Q: What is the target, and where does the binder sit?

A: It is a protein from Pentapetalae, a group of flowering plants, containing an aminotransferase class I/class II large domain; the sequence may cover just one domain. The site combines helices, strands and loops, with hydrophobic side chains alongside charged ones.

Q: The target sequence is: MGPEWVTKQVKDHVKNRDIILEALSPLGEGAVKGGEGVIYLWAKLPEQYVDDDKVVRWLATRHGVLVIPGGACGCPGHLSISLGCLTENNCKAAAERLRRGLEDLLSNGIVE

The starting design, a 65-residue minibinder, is: SFSRRRMKRAMPKLREILREVKKYLIKEYGAESEESKKKIKKLIKEAKELAAAGIFDKFDDIENN

The predicted pose of the binder on its target:
Amino acid sequence: MGPEWVTKQVKDHVKNRDIILEALSPLGEGAVKGGEGVIYLWAKLPEQYVDDDKVVRWLATRHGVLVIPGGACGCPGHLSISLGCLTENNCKAAAERLRRGLEDLLSNGIVE
Amino acid sequence: SFSRRRMKRAMPKLREILREVKKYLIKEYGAESEESKKKIKKLIKEAKELAAAGIFDKFDDIENN
């Protein structure tokens, strides 16, 4: 499959990027990097969450969404979010949970 | 620069997190709970999609164990 297949893959990637960028907006305008030609976004957490592993576990248990802990990639205090492999519908569903999780984190902190 | 290599490096941590989440869900809802099973399956599916660029099926064992 020629240029049309390549165009479809790029278009799907851009849709997912925009969906996830909106979900990350509670962290603030300058917190997010990447996504322009890369398959990952990097979101900086508030300074008290340098232990991003704890945030990732909390998001998974309390909000049902899994993201990549930045510390596991050598970049503590960050989350990494993949753009490339989710369908648009699955991406929307995960993004809604991610946004709600981040809002809860910022408002209430990690409540065990 | 945040490439497939970084995802491979993160895989052991992601597996550890998923196991801990499974333990948490079993504690909250019970091992036989359909809600616990459904939540675990959903998280495993998301982990596979995160890893799809090169590490397929690395999480299947967690769902069943």

How should I read the comparisons?

A: All structures and binding outcomes here are model predictions, and experiments might show something different.

Q: What does Glu20Gln/Ala52Tyr do to the binder?

A: It ranks worse. Glu20, in the first helix, forms a salt bridge with target Arg57, while loop residue Ala52 rests against target Cys85. The variant has no reliably predicted placement. Lost charge or added bulk could be responsible, but the pair does not separate them.

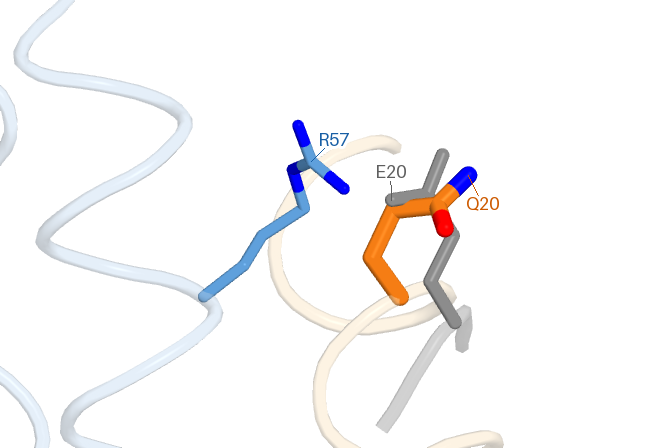
Glu20Gln is overlaid on the earlier pose near target Arg57, with the old side chain gray, the new one orange and the target blue. Dashes in these pictures mark polar contacts in a single prediction; a bond that most other predictions lack is treated as absent in the text.

Q: And Leu18Pro?

A: Predicted binding is weaker. Binder Leu18 lies against target Leu66, and with proline the model cannot settle on a pose. Proline lacks the backbone hydrogen that helical bonding needs, so it probably disturbs the first helix.

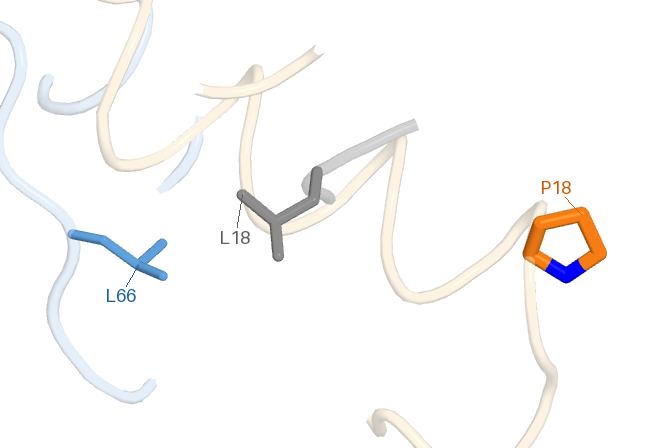
Leu18Pro appears beside target Leu66, superimposed on the earlier pose.

Q: How does Ala47Lys fare?

A: It ranks lower. Ala47, in the binder's second helix, only grazes target Leu66, and the variant's placement is uncertain. A charged side chain may be poorly suited to that hydrophobic neighbor.

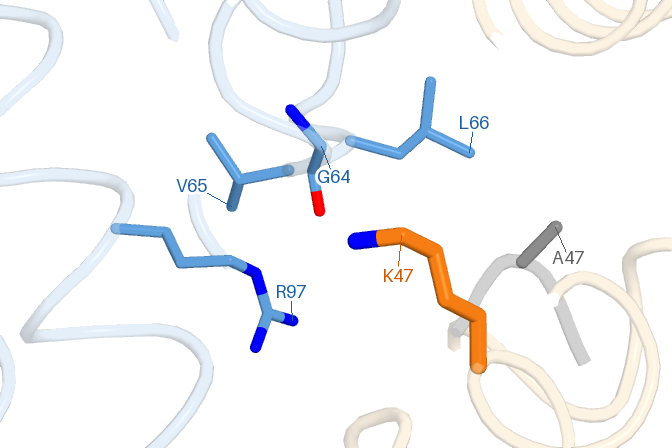
Ala47Lys is laid onto the earlier pose near target Gly64, Val65, Leu66 and Arg97.

Q: What about Lys13Asn?

A: Computed binding goes down. From the first helix, binder Lys13 forms a salt bridge with target Asp53 and leans on target Ala72. No dependable pose emerges for asparagine, which is shorter and neutral and could not preserve the charge pair.

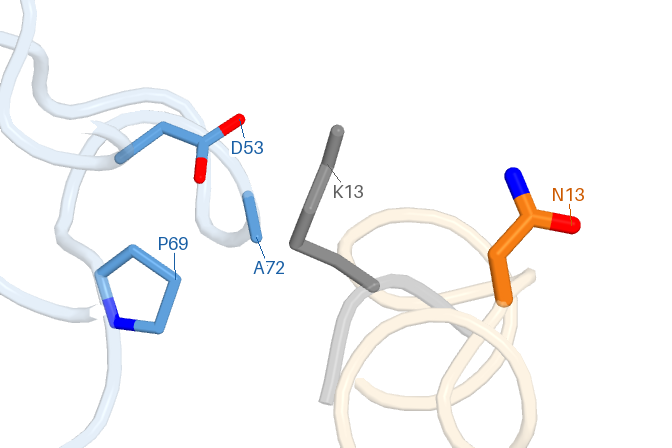
Lys13Asn is shown on the earlier pose with target Asp53, Pro69 and Ala72.

Q: What happens with Leu50Lys?

A: The variant is less likely to bind, by the model. Leu50, in the binder's second helix, sits against target Leu66 and Ser82. Lysine leaves the arrangement unresolved, plausibly because it puts a charge where leucine offers a nonpolar surface.

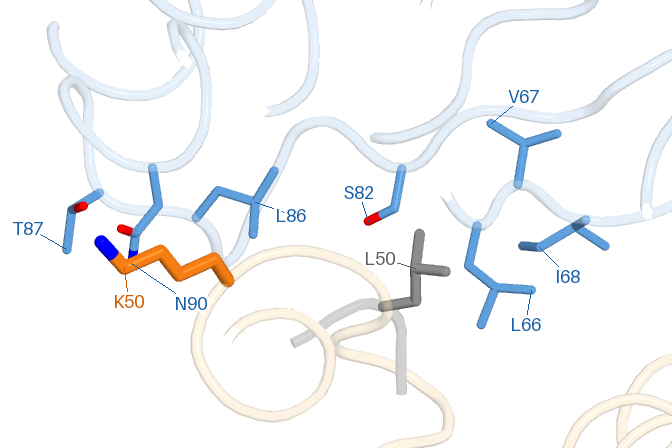
Leu50Lys is overlaid on the earlier pose among target Leu66, Ile68, Ser82 and Leu86.

Q: And Ile17Arg/Glu46Lys together?

A: They rank worse, with no trustworthy pose. Binder Ile17 nestles against target Val56, Arg57 and Pro69. On the second helix, Glu46 hydrogen-bonds to the backbone of target Leu66 and forms a salt bridge with target Arg97. Each replacement brings positive charge toward an arginine, so either could be unfavorable.

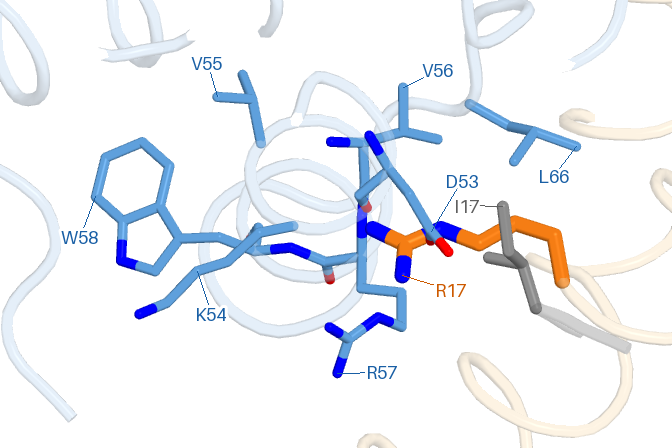
Ile17Arg is placed on the earlier pose near target Asp53, Val56, Arg57 and Leu66.

Q: What does Met7Leu/Ala47Phe give?

A: Predicted binding is about the same, so neither is kept. In the first helix, binder Met7 lies against target Tyr40 and Ile68, which leucine only brushes. Phe47 meets target Gly64 and Leu66 more fully than alanine does. Elsewhere, binder Leu50 gains contacts while Leu18, Val21 and Leu43 lose some, so gains and losses may cancel.

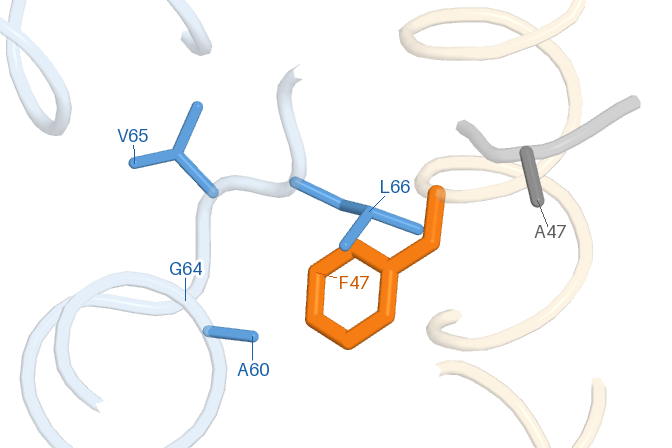
Ala47Phe is shown with target Ala60, Gly64, Val65 and Leu66.

Q: How about Val21Trp?

A: It ranks lower. Val21, on the binder's first helix, fits against target Ala60 and Thr61. The variant cannot be placed with confidence; tryptophan may be too large where these helices meet.

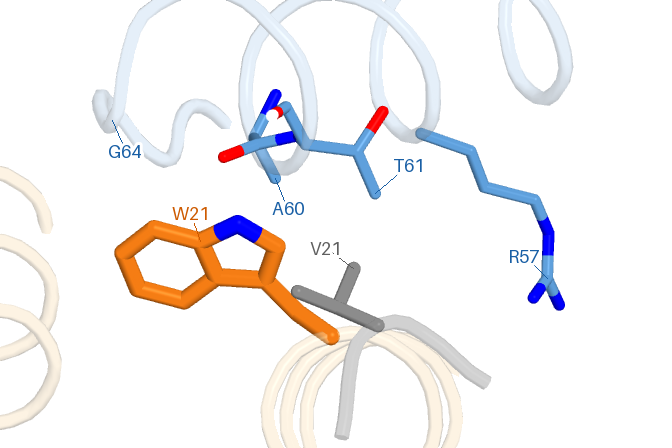
Val21Trp appears with target Arg57, Ala60, Thr61 and Gly64.

Q: And Glu49Trp?

A: Computed binding drops. Glu49, on the binder's second helix, touches target Leu86 and hydrogen-bonds to target Asn90. Tryptophan yields no clear pose, perhaps because its broad ring is hard to accommodate there.

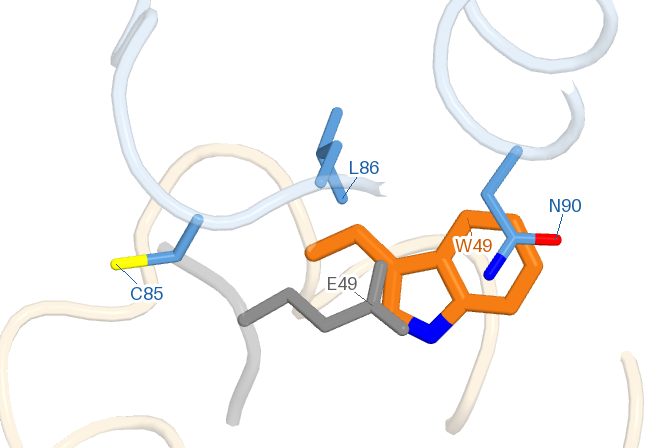
Glu49Trp is superimposed on the earlier pose beside target Cys85, Leu86 and Asn90.

Q: What does Lys13His do?

A: Predicted binding weakens, and the pose is uncertain. Histidine is shorter than lysine and mostly uncharged. Taken with asparagine, it suggests that binder position 13 needs reach and positive charge to pair with target Asp53.

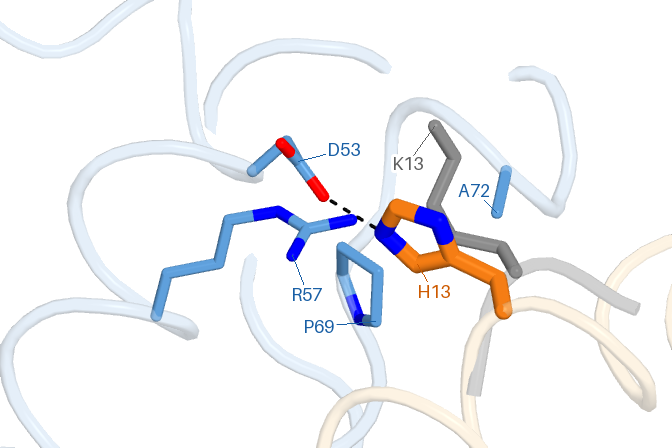
Lys13His is drawn with target Asp53, Arg57, Pro69 and Ala72.

Q: How does Glu49Gln compare?

A: It ranks about level, and the starting design remains the best design so far. Glutamine keeps the contact with target Leu86 but loses the hydrogen bond to target Asn90. Meanwhile binder Arg6 reaches target Trp42, and binder Leu50 gains a backbone hydrogen bond with target Ser82. The charge at 49 seems dispensable, which points toward size as tryptophan's problem.

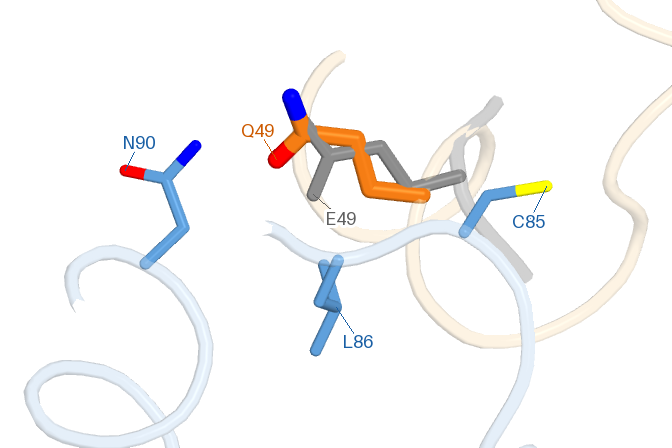
Glu49Gln is shown beside target Cys85, Leu86 and Asn90.

Q: What about Phe56Gln?

A: It ranks far better and becomes the best design so far. Neither side chain at this binder loop position contacts the target steadily, so direct contacts do not explain the result. Elsewhere, binder Ala47 gains a backbone-to-backbone hydrogen bond with target Leu66, and binder Leu50 reaches target Ile20. Binder Glu46 trades its salt bridge with target Arg97 for a backbone hydrogen bond, while Leu18 and Leu43 lose contact with target Leu66 and Gly64, respectively. A polar residue in place of the aromatic ring may let this part of the binder settle differently.

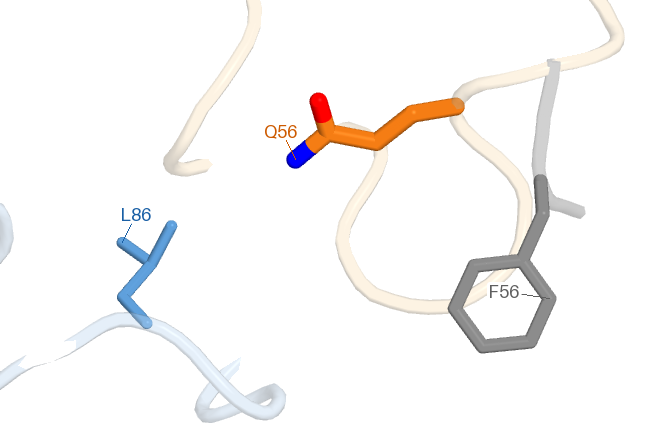
Phe56Gln is shown with target Leu86, the old binder laid onto the new pose.

Q: With Gln56 in place, what does Glu46His do?

A: Computed binding goes up, and the replacement is kept. Both residues make the same backbone hydrogen bond to target Arg97, so the local contact offers little explanation. Binder Ala53 gains a backbone hydrogen bond to target Ser82, suggesting an adjustment in the loop. With the salt bridge already gone, glutamate's charge may have little left to offer.

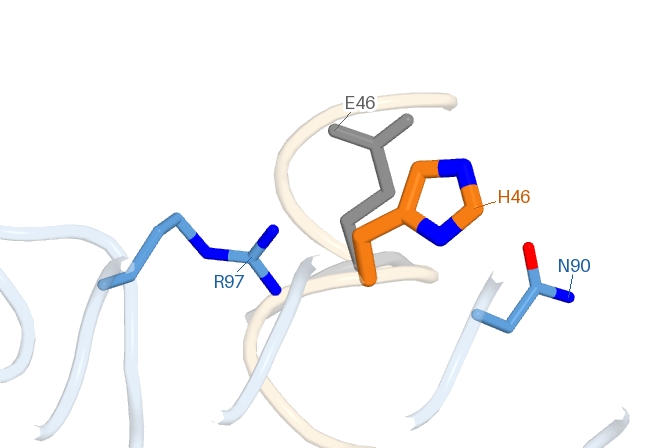
Glu46His appears with target Asn90 and Arg97.

Q: And adding Arg6Gln/Ala52Leu?

A: Predicted binding is stronger, making this the best design so far. In the first helix, binder Gln6 keeps arginine's contact with target Cys73 and adds a hydrogen bond to its backbone. Binder Ala52 only skims target Ser82, whereas Leu52 sits among target Ile20, Val67, Ile81, Leu86 and Ala94, and its backbone hydrogen-bonds with those of target Leu66 and Ser82.

The pose also shifts. Binder Ile17, Glu20 and Leu50 gain contacts with target Pro69, Arg57 and Asn90, respectively, while binder Ala47, Glu49 and Leu50 lose their links to target Leu66, Leu86 and Ile20. Leucine filling a hydrophobic pocket is a plausible reason for the gain, but neither replacement is tested alone.

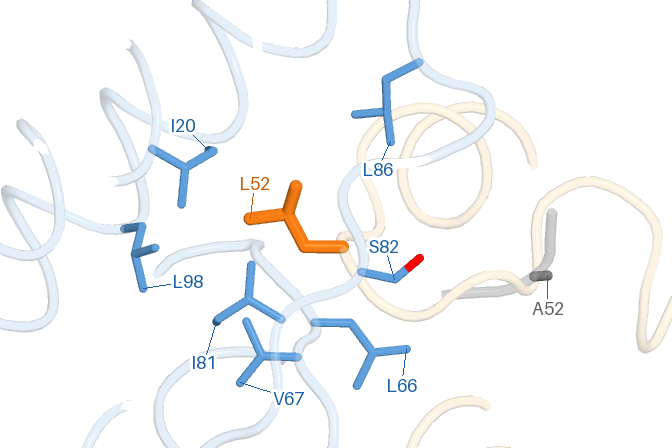
Ala52Leu is shown among target Ile20, Val67, Ile81 and Leu86, with the old binder overlaid on the new pose.

Q: What does Leu14Lys do to that design?

A: It ranks far worse and is not kept. Leu14, in the binder's first helix, covers target Leu66 and Ile68, and lysine leaves no convincing pose. Burying a charge against those hydrophobic side chains is probably costly.

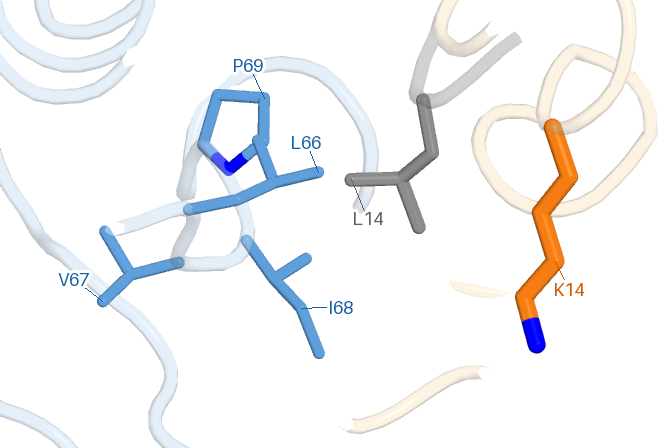
Leu14Lys is laid onto the earlier pose beside target Leu66, Val67, Ile68 and Pro69.

Q: And Arg9Phe/Glu16Asp?

A: Computed binding is essentially unchanged, so neither is carried forward. Both lie in the binder's first helix. Arg9 lightly touches target Ala72, Cys73 and Gly74, while phenylalanine brushes only Ala72. Asp16 retains glutamate's salt bridge with target Arg57. A marginal contact and a conserved charge could explain the tolerance.

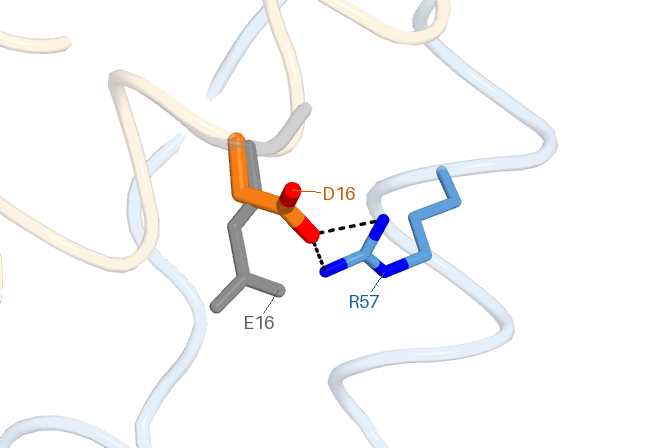
Glu16Asp is drawn beside target Arg57.

Q: Which design is best overall?

A: The one carrying Arg6Gln/Glu46His/Ala52Leu/Phe56Gln, which ranks far better than the start and has a confidently predicted interface.

Its sequence is: SFSRRQMKRAMPKLREILREVKKYLIKEYGAESEESKKKIKKLIKHAKELALAGIQDKFDDIENN

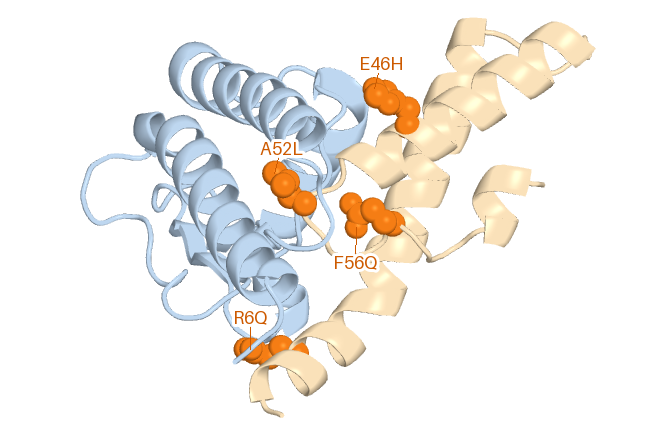
The whole final complex shows the target in pale blue and the binder in pale orange, with side chains that differ from the start as orange spheres.

Q: What does this target want from a binder?

A: The predictions favor a hydrophobic face on the first helix. Binder Met7, Leu14 and Ile17 together cover target Leu66, Ile68 and Pro69, while compact Val21 meets target Ala60 and Tyr24 rests on target Thr61 and Arg62. Complementary charges flank that face: a long, positive Lys13 for target Asp53, and acidic residues at 16 and 20 for target Arg57.

They also favor binder Leu52 in the pocket around target Val67 and Ile81, with its backbone hydrogen-bonded, together with Gln6 against target Cys73. Binder Leu50 ends up against target Asn90, Ala93 and Arg97. Glutamine at 56 and histidine at 46 are preferred too, apparently indirectly, since neither is among the final contacts.

The predictions argue against lysine at binder positions 14, 47 and 50, shorter neutral residues at 13, proline at 18, and tryptophan at 21 or 49. Adding positive charge near target Arg57 and Arg97 also looks unfavorable, though that rests on a paired replacement.